# Reading a nanobody interface with 5-hydroxyisourate hydrolase, substitution by substitution

The target, 5-hydroxyisourate hydrolase: MSAARSPITTHVLDVAEGRPAAGVAVRLERAMGGGFAPLASGVTDADGRCSTLLAPDHALEAGVYRISFDVGAYQTGFYPSVSIDFRVEATDEHYHVPLLLSPYGYSTYRGS

The starting binder, a 120-residue nanobody: EVQLAESGGGLVEPGGSLRLSCAASGRTYRLLASGWGRQAPGKQRELVATIYFDGETAYVDSVKGRFTISRDNAKNTVYLQMNSLKPEDTAVYYCNAVFEENEEKYIYSWGQGTQVTVSS

The site combined strands and loops of the target. The nanobody's CDR1 and CDR2 faced target V15 and the stretch from L100 to Y109. CDR3 reached across target H11 and L13 toward a polar patch of R5, T9, R49, H94 and H96, while framework residues met target A16 through G18. Numbering runs sequentially along each chain, without an antibody scheme.

Every structure and outcome here was computed, and none was measured. Each variant was built on the running best and compared with it.

## Contacts along the target's strands

A58S+V98I scored above the starting design and became the running best. In CDR3, V98 had only grazed target L13, whereas I98 rested against both L13 and V15. Framework L47 also gained contact with target V15. In CDR2, S58 remained at the fringe, near target S102, Y104 and G105. Better filling of a hydrophobic patch is a plausible explanation, but neither substitution was tested alone.

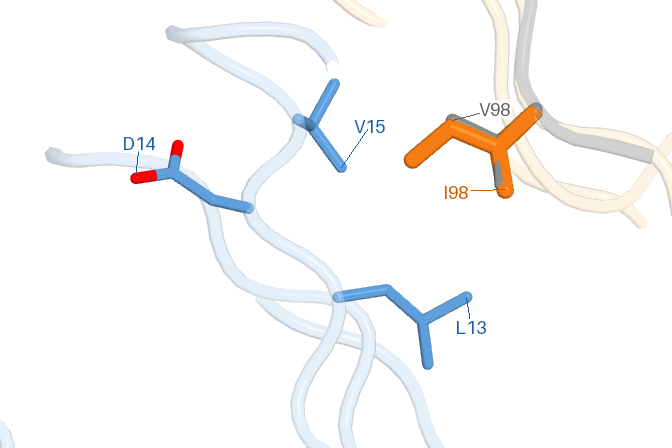
V98I beside target L13, D14 and V15, with the old side chain gray, the new one orange and target residues blue. Dashes in these pictures mark polar contacts in a single prediction; the text goes by what most predictions agree on, which may be fewer bonds.

F53H, in CDR2, was predicted to boost binding and was carried forward. The phenylalanine had lain against target L100, T108 and Y109. Histidine kept the Y109 contact and formed hydrogen bonds to target S107 and the backbone of T108. This spot apparently suited a ring that could also pair with polar groups.

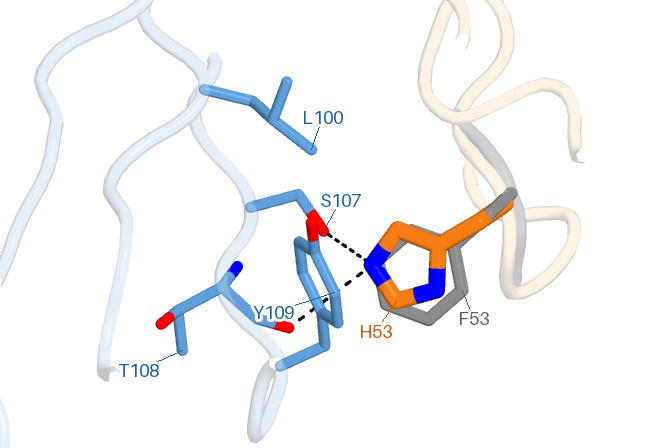
F53H with target L100, S107, T108 and Y109.

Y106L, in CDR3, scored below the running best. Leucine still touched target H11 and L13 but could not replace the tyrosine's hydrogen bond to target H96. Binder E100 also lost its bond to target Y109, and binder E104 its links to target R5 and T9. The tyrosine may therefore have helped position the surrounding loop.

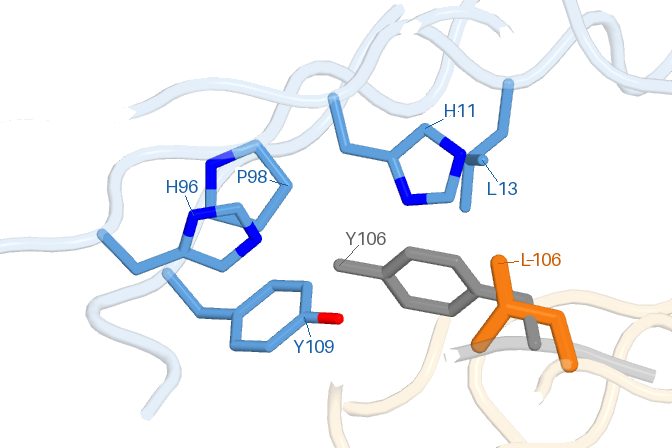
Y106L with target H11, L13, H96, P98 and Y109.

H53V+I98V was predicted to diminish binding. V53 retained contact with target Y109 but had no polar groups for S107 and T108, and V98 fell back to brushing target L13. Framework W110 lost its hydrogen bond to the target's E17 backbone as well. Either substitution, or both, could have been responsible.

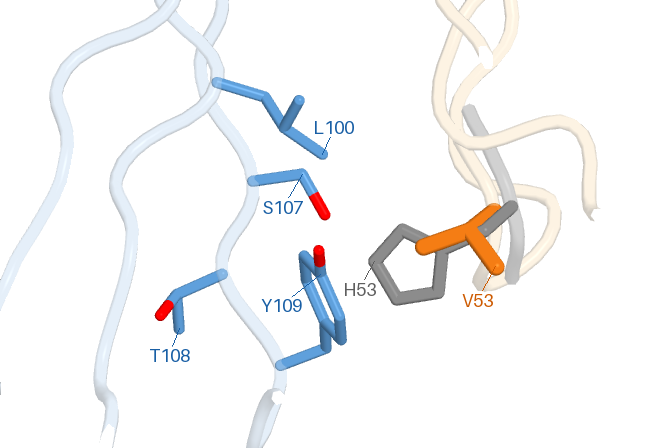
H53V with target L100, S107, T108 and Y109.

With A33V, in CDR1, the score fell below the running best. Both side chains sat against target V15, and binder E100 even gained hydrogen bonds to target S112. The contacts did not explain the decline, though a branched side chain may have been a poor fit where a methyl group sufficed.

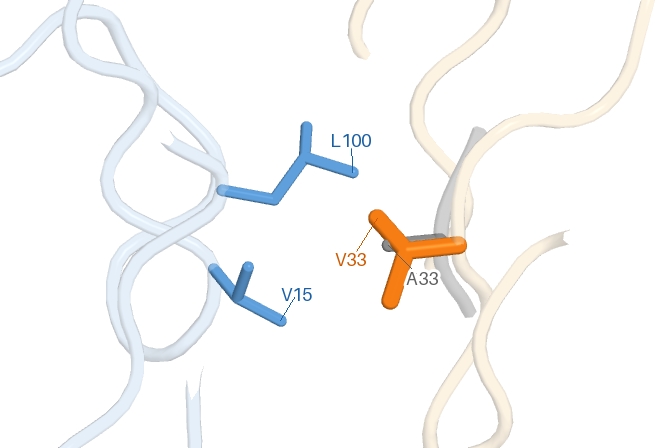
A33V with target V15 and L100.

## CDR3 at the polar patch and target Y109

E104Y scored below the running best. The binder's glutamate had formed a salt bridge with target R5, hydrogen-bonded to T9 and H94, and leaned on H96. Tyrosine bonded to R5 and, through a backbone contact, to R49, but gave up T9, H94 and H96. Binder W110 again lost its bond to target E17. A bulky ring seemed unable to nestle among these polar partners as the flexible glutamate had.

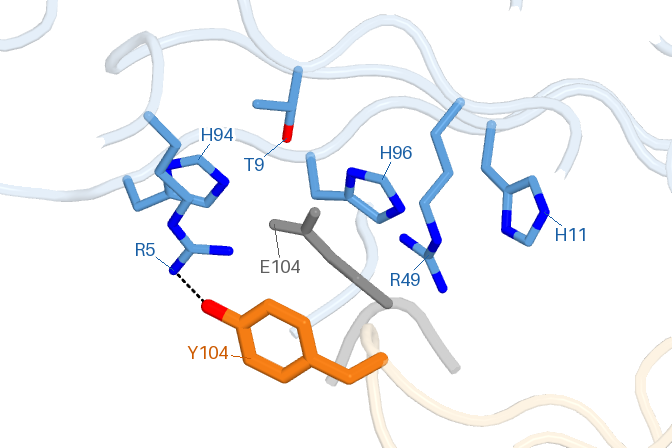
E104Y with target R5, T9, H11, R49, H94 and H96.

E100W was predicted to diminish binding sharply. Tryptophan touched target Y109 and G111 but lacked the glutamate's hydrogen bond to Y109. Further along CDR3, E104 lost target R5, T9 and H94, while its neighbor E103 picked up target T9, R49 and H96. That exchange suggested a shift of the loop across the polar patch.

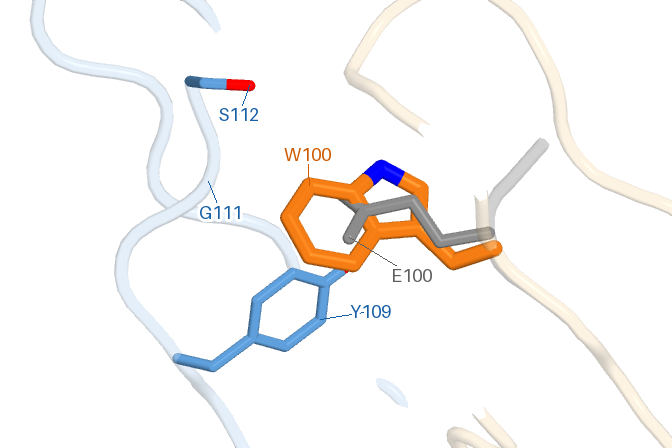
E100W with target Y109, G111 and S112.

A smaller residue at the same position, E100T, also scored far below the running best. Threonine made no lasting contact with the target. Binder E103 took over the interaction with target Y109, and E104 lost the same partners as before. Since both a large and a small replacement disturbed the loop, E100 probably helped hold CDR3 in register.

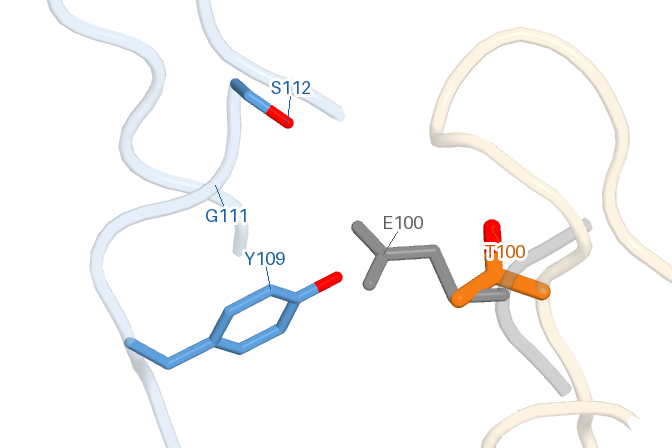
E100T with target Y109, G111 and S112.

## CDR1 and CDR2 against the target's V15 and L100

For A33D, predicted binding dropped steeply. The complex could not be modelled reliably, so there were no new contacts to interpret. Alanine had faced the hydrophobic target V15, where burying a charge would probably be costly. Together with A33V, this suggested a place for a small nonpolar residue.

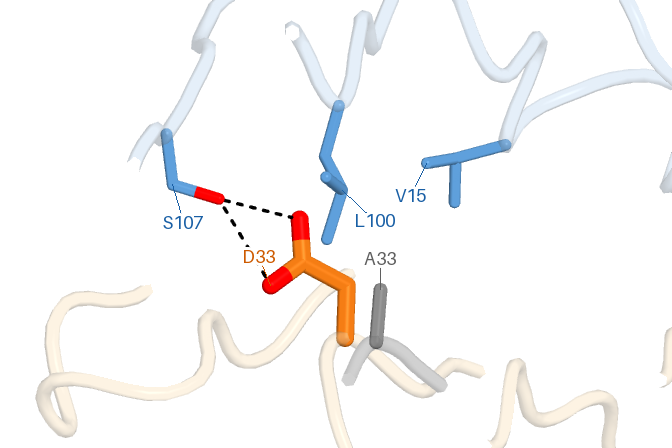
A33D with target V15, L100 and S107.

Y52F, in CDR2, scored above the running best and replaced it. Removing the hydroxyl removed hydrogen bonds to target S102 and the G105 backbone, yet phenylalanine fitted against both residues as well as target L100, Y106 and S107. Binder T50 also came into contact with target S102. A partly buried hydroxyl must repay the cost of leaving water, and here the plain ring may have been the better bargain.

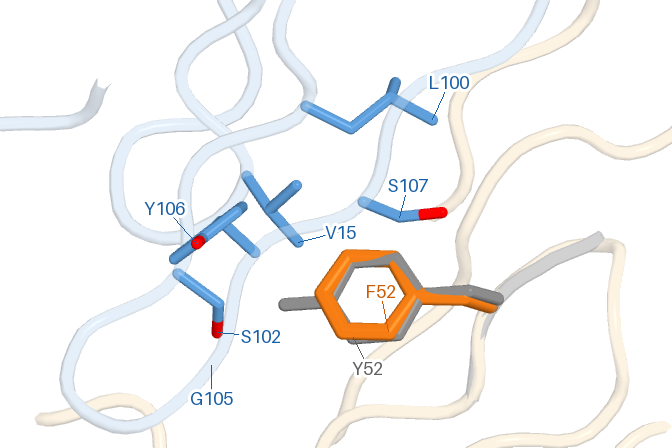
Y52F with target V15, L100, S102, G105, Y106 and S107.

## Polar contacts of CDR3 and the edge of CDR2

E104Q+K105T scored about level with the running best and was not adopted. Glutamine lost the salt bridge to target R5 and the bond to T9, but preserved the contacts with H94, H96 and R49. Binder position 105 only skimmed target R49, as lysine or as threonine. The charge at 104 thus appeared dispensable, at least with the neighboring lysine also removed.

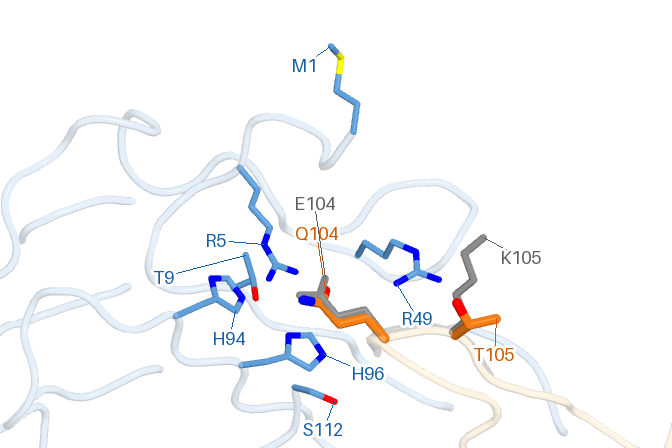
E104Q+K105T with target M1, R5, T9, R49, H94, H96 and S112.

S58A+E104D was predicted to diminish binding. Aspartate kept the charge but was one carbon shorter, and retained only the backbone hydrogen bond with target R49. Alanine loosened the contact that binder S58 by then made with target Y104. The effects could not be separated, but the contrast with glutamine suggested that reach mattered more than charge at binder position 104.

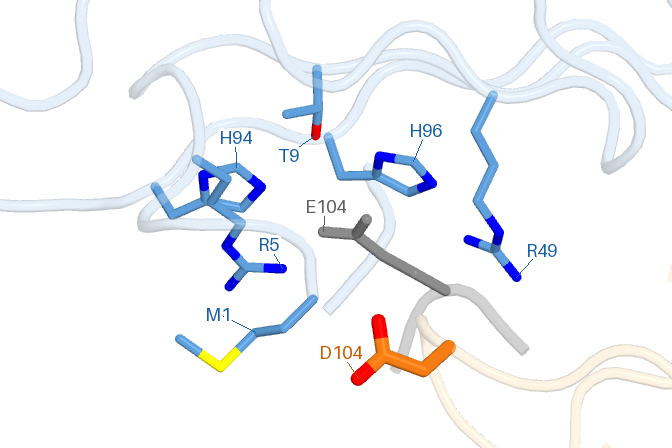
E104D with target M1, R5, T9, R49, H94 and H96.

D54L+Y106L came in below the running best. In CDR2, D54 had been only marginally in touch with target S107, and leucine found no stable partner. Binder L106 lacked the tyrosine's hydrogen bonds to target H96 and Y109. Binder H53, E100 and E104 lost their links to target T108, Y109 and R5, respectively. This echoed Y106L alone, leaving the contribution of D54L unknown.

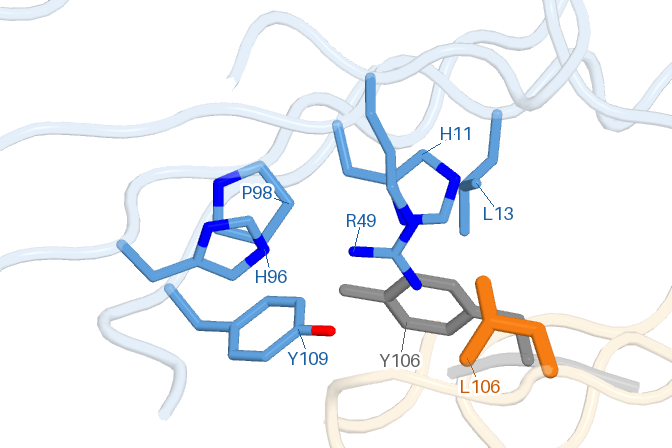
Y106L with target H11, L13, R49, H96, P98 and Y109.

S58L, too, scored below the running best. Leucine reached target G105 in addition to Y104, but binder L47 lost target V15 and binder T50 lost its hold on target S102. The larger side chain may have made its own contact by pushing neighboring parts of the interface apart.

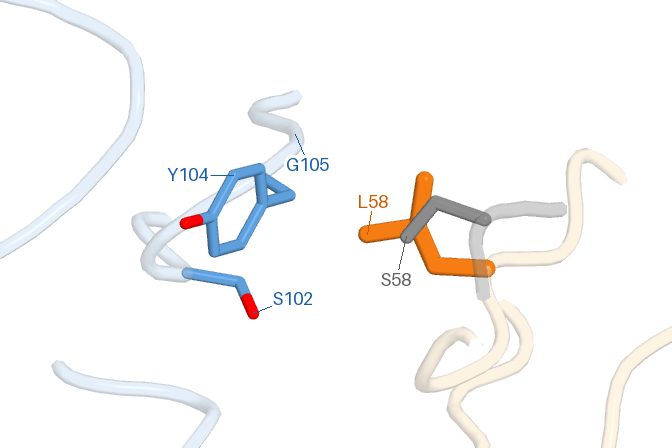
S58L with target S102, Y104 and G105.

## The rim of the site

E103S left predicted binding essentially unchanged and was not kept. This CDR3 glutamate had rested against target S112, the last residue of the chain, and serine hydrogen-bonded to that residue's backbone instead. One peripheral contact seemed about as useful as the other.

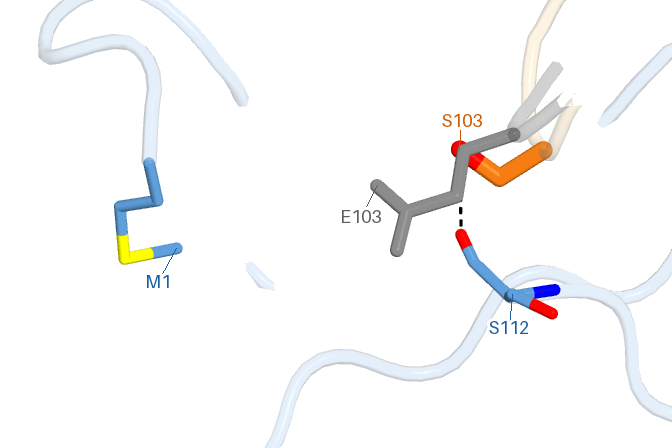
E103S with target M1 and S112.

R30Y, in CDR1, scored on a par with the running best, which stayed in place. Arginine had made only glancing contact with target Y109, and tyrosine made none that persisted. Binder E100 lost its hydrogen bond to Y109 without an evident penalty, so that bond alone was unlikely to explain the large declines with E100W and E100T.

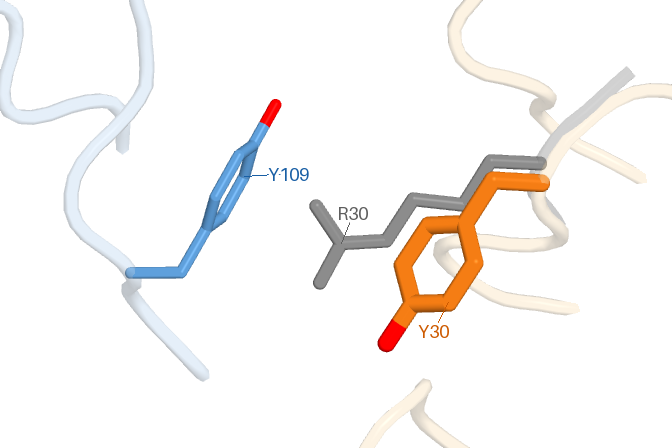
R30Y with target Y109.

## The base of CDR2

T50F scored far below the running best. Threonine had sat against target S102 and hydrogen-bonded to it, whereas phenylalanine lay against target V15 and A16. Binder L47 lost V15, and binder S58 and V60 lost their close fit with target Y104, although S58 gained a bond to its backbone. The ring appeared to crowd out established contacts.

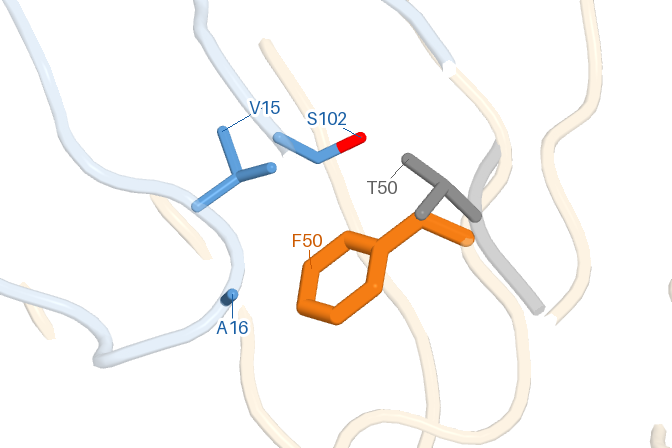
T50F with target V15, A16 and S102.

T50H was likewise predicted to diminish binding greatly. Histidine also met target V15 and A16, adding a hydrogen bond to the V15 backbone. New contacts appeared elsewhere, including a salt bridge from binder E103 to target R5, but L47, S58 and V60 suffered the same losses. A polar ring fared as poorly as a nonpolar one, which pointed to size as the problem.

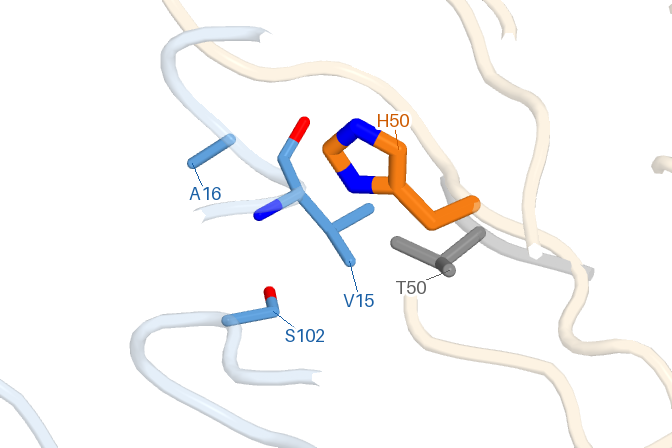
T50H with target V15, A16 and S102.

T50A made little difference to the score and was not carried forward. Alanine gave up target S102 and only brushed V15, and binder Y106 lost its hydrogen bond to target Y109. Avoiding bulk at position 50 thus seemed more important than bonding to S102.

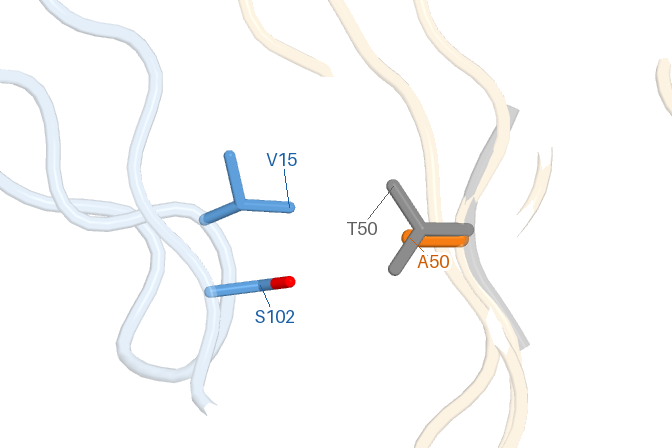
T50A with target V15 and S102.

## The assembled interface

The best design overall carried Y52F+F53H+A58S+V98I. It scored far above the starting design, and its interface was predicted with confidence.

Its sequence: EVQLAESGGGLVEPGGSLRLSCAASGRTYRLLASGWGRQAPGKQRELVATIFHDGETSYVDSVKGRFTISRDNAKNTVYLQMNSLKPEDTAVYYCNAIFEENEEKYIYSWGQGTQVTVSS

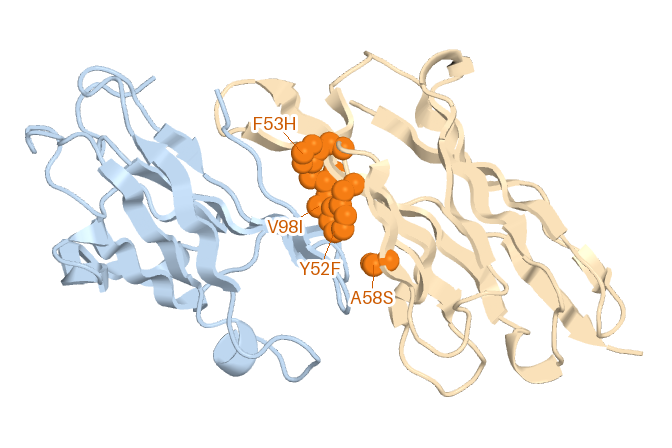
The whole final complex, with the target pale blue, the binder pale orange and the side chains that differ from the start as orange spheres.

The predictions favored close nonpolar contact around target L13, V15 and L100, supplied by binder L32, A33, L47, F52 and I98, although I98 was never tested in isolation. In CDR2 they preferred a ring without a hydroxyl at 52 and a hydrogen-bonding histidine at 53, facing target S107 and T108. Binder N96, Y108 and W110 engaged the target from L13 to P20, but were never varied.

In CDR3, the predictions favored glutamate at 100, tyrosine at 106 to reach target H96, and a long polar side chain at 104. Glutamate served there, as did glutamine when paired with K105T. Binder positions 30 and 103 each tolerated the replacement tried.

The changes to avoid, by these predictions, were added bulk or charge at binder position 33, rings at 50, leucine at 58, and replacements that disturbed CDR3's hold on the polar patch. A new contact was often a poor trade when its neighbors lost theirs.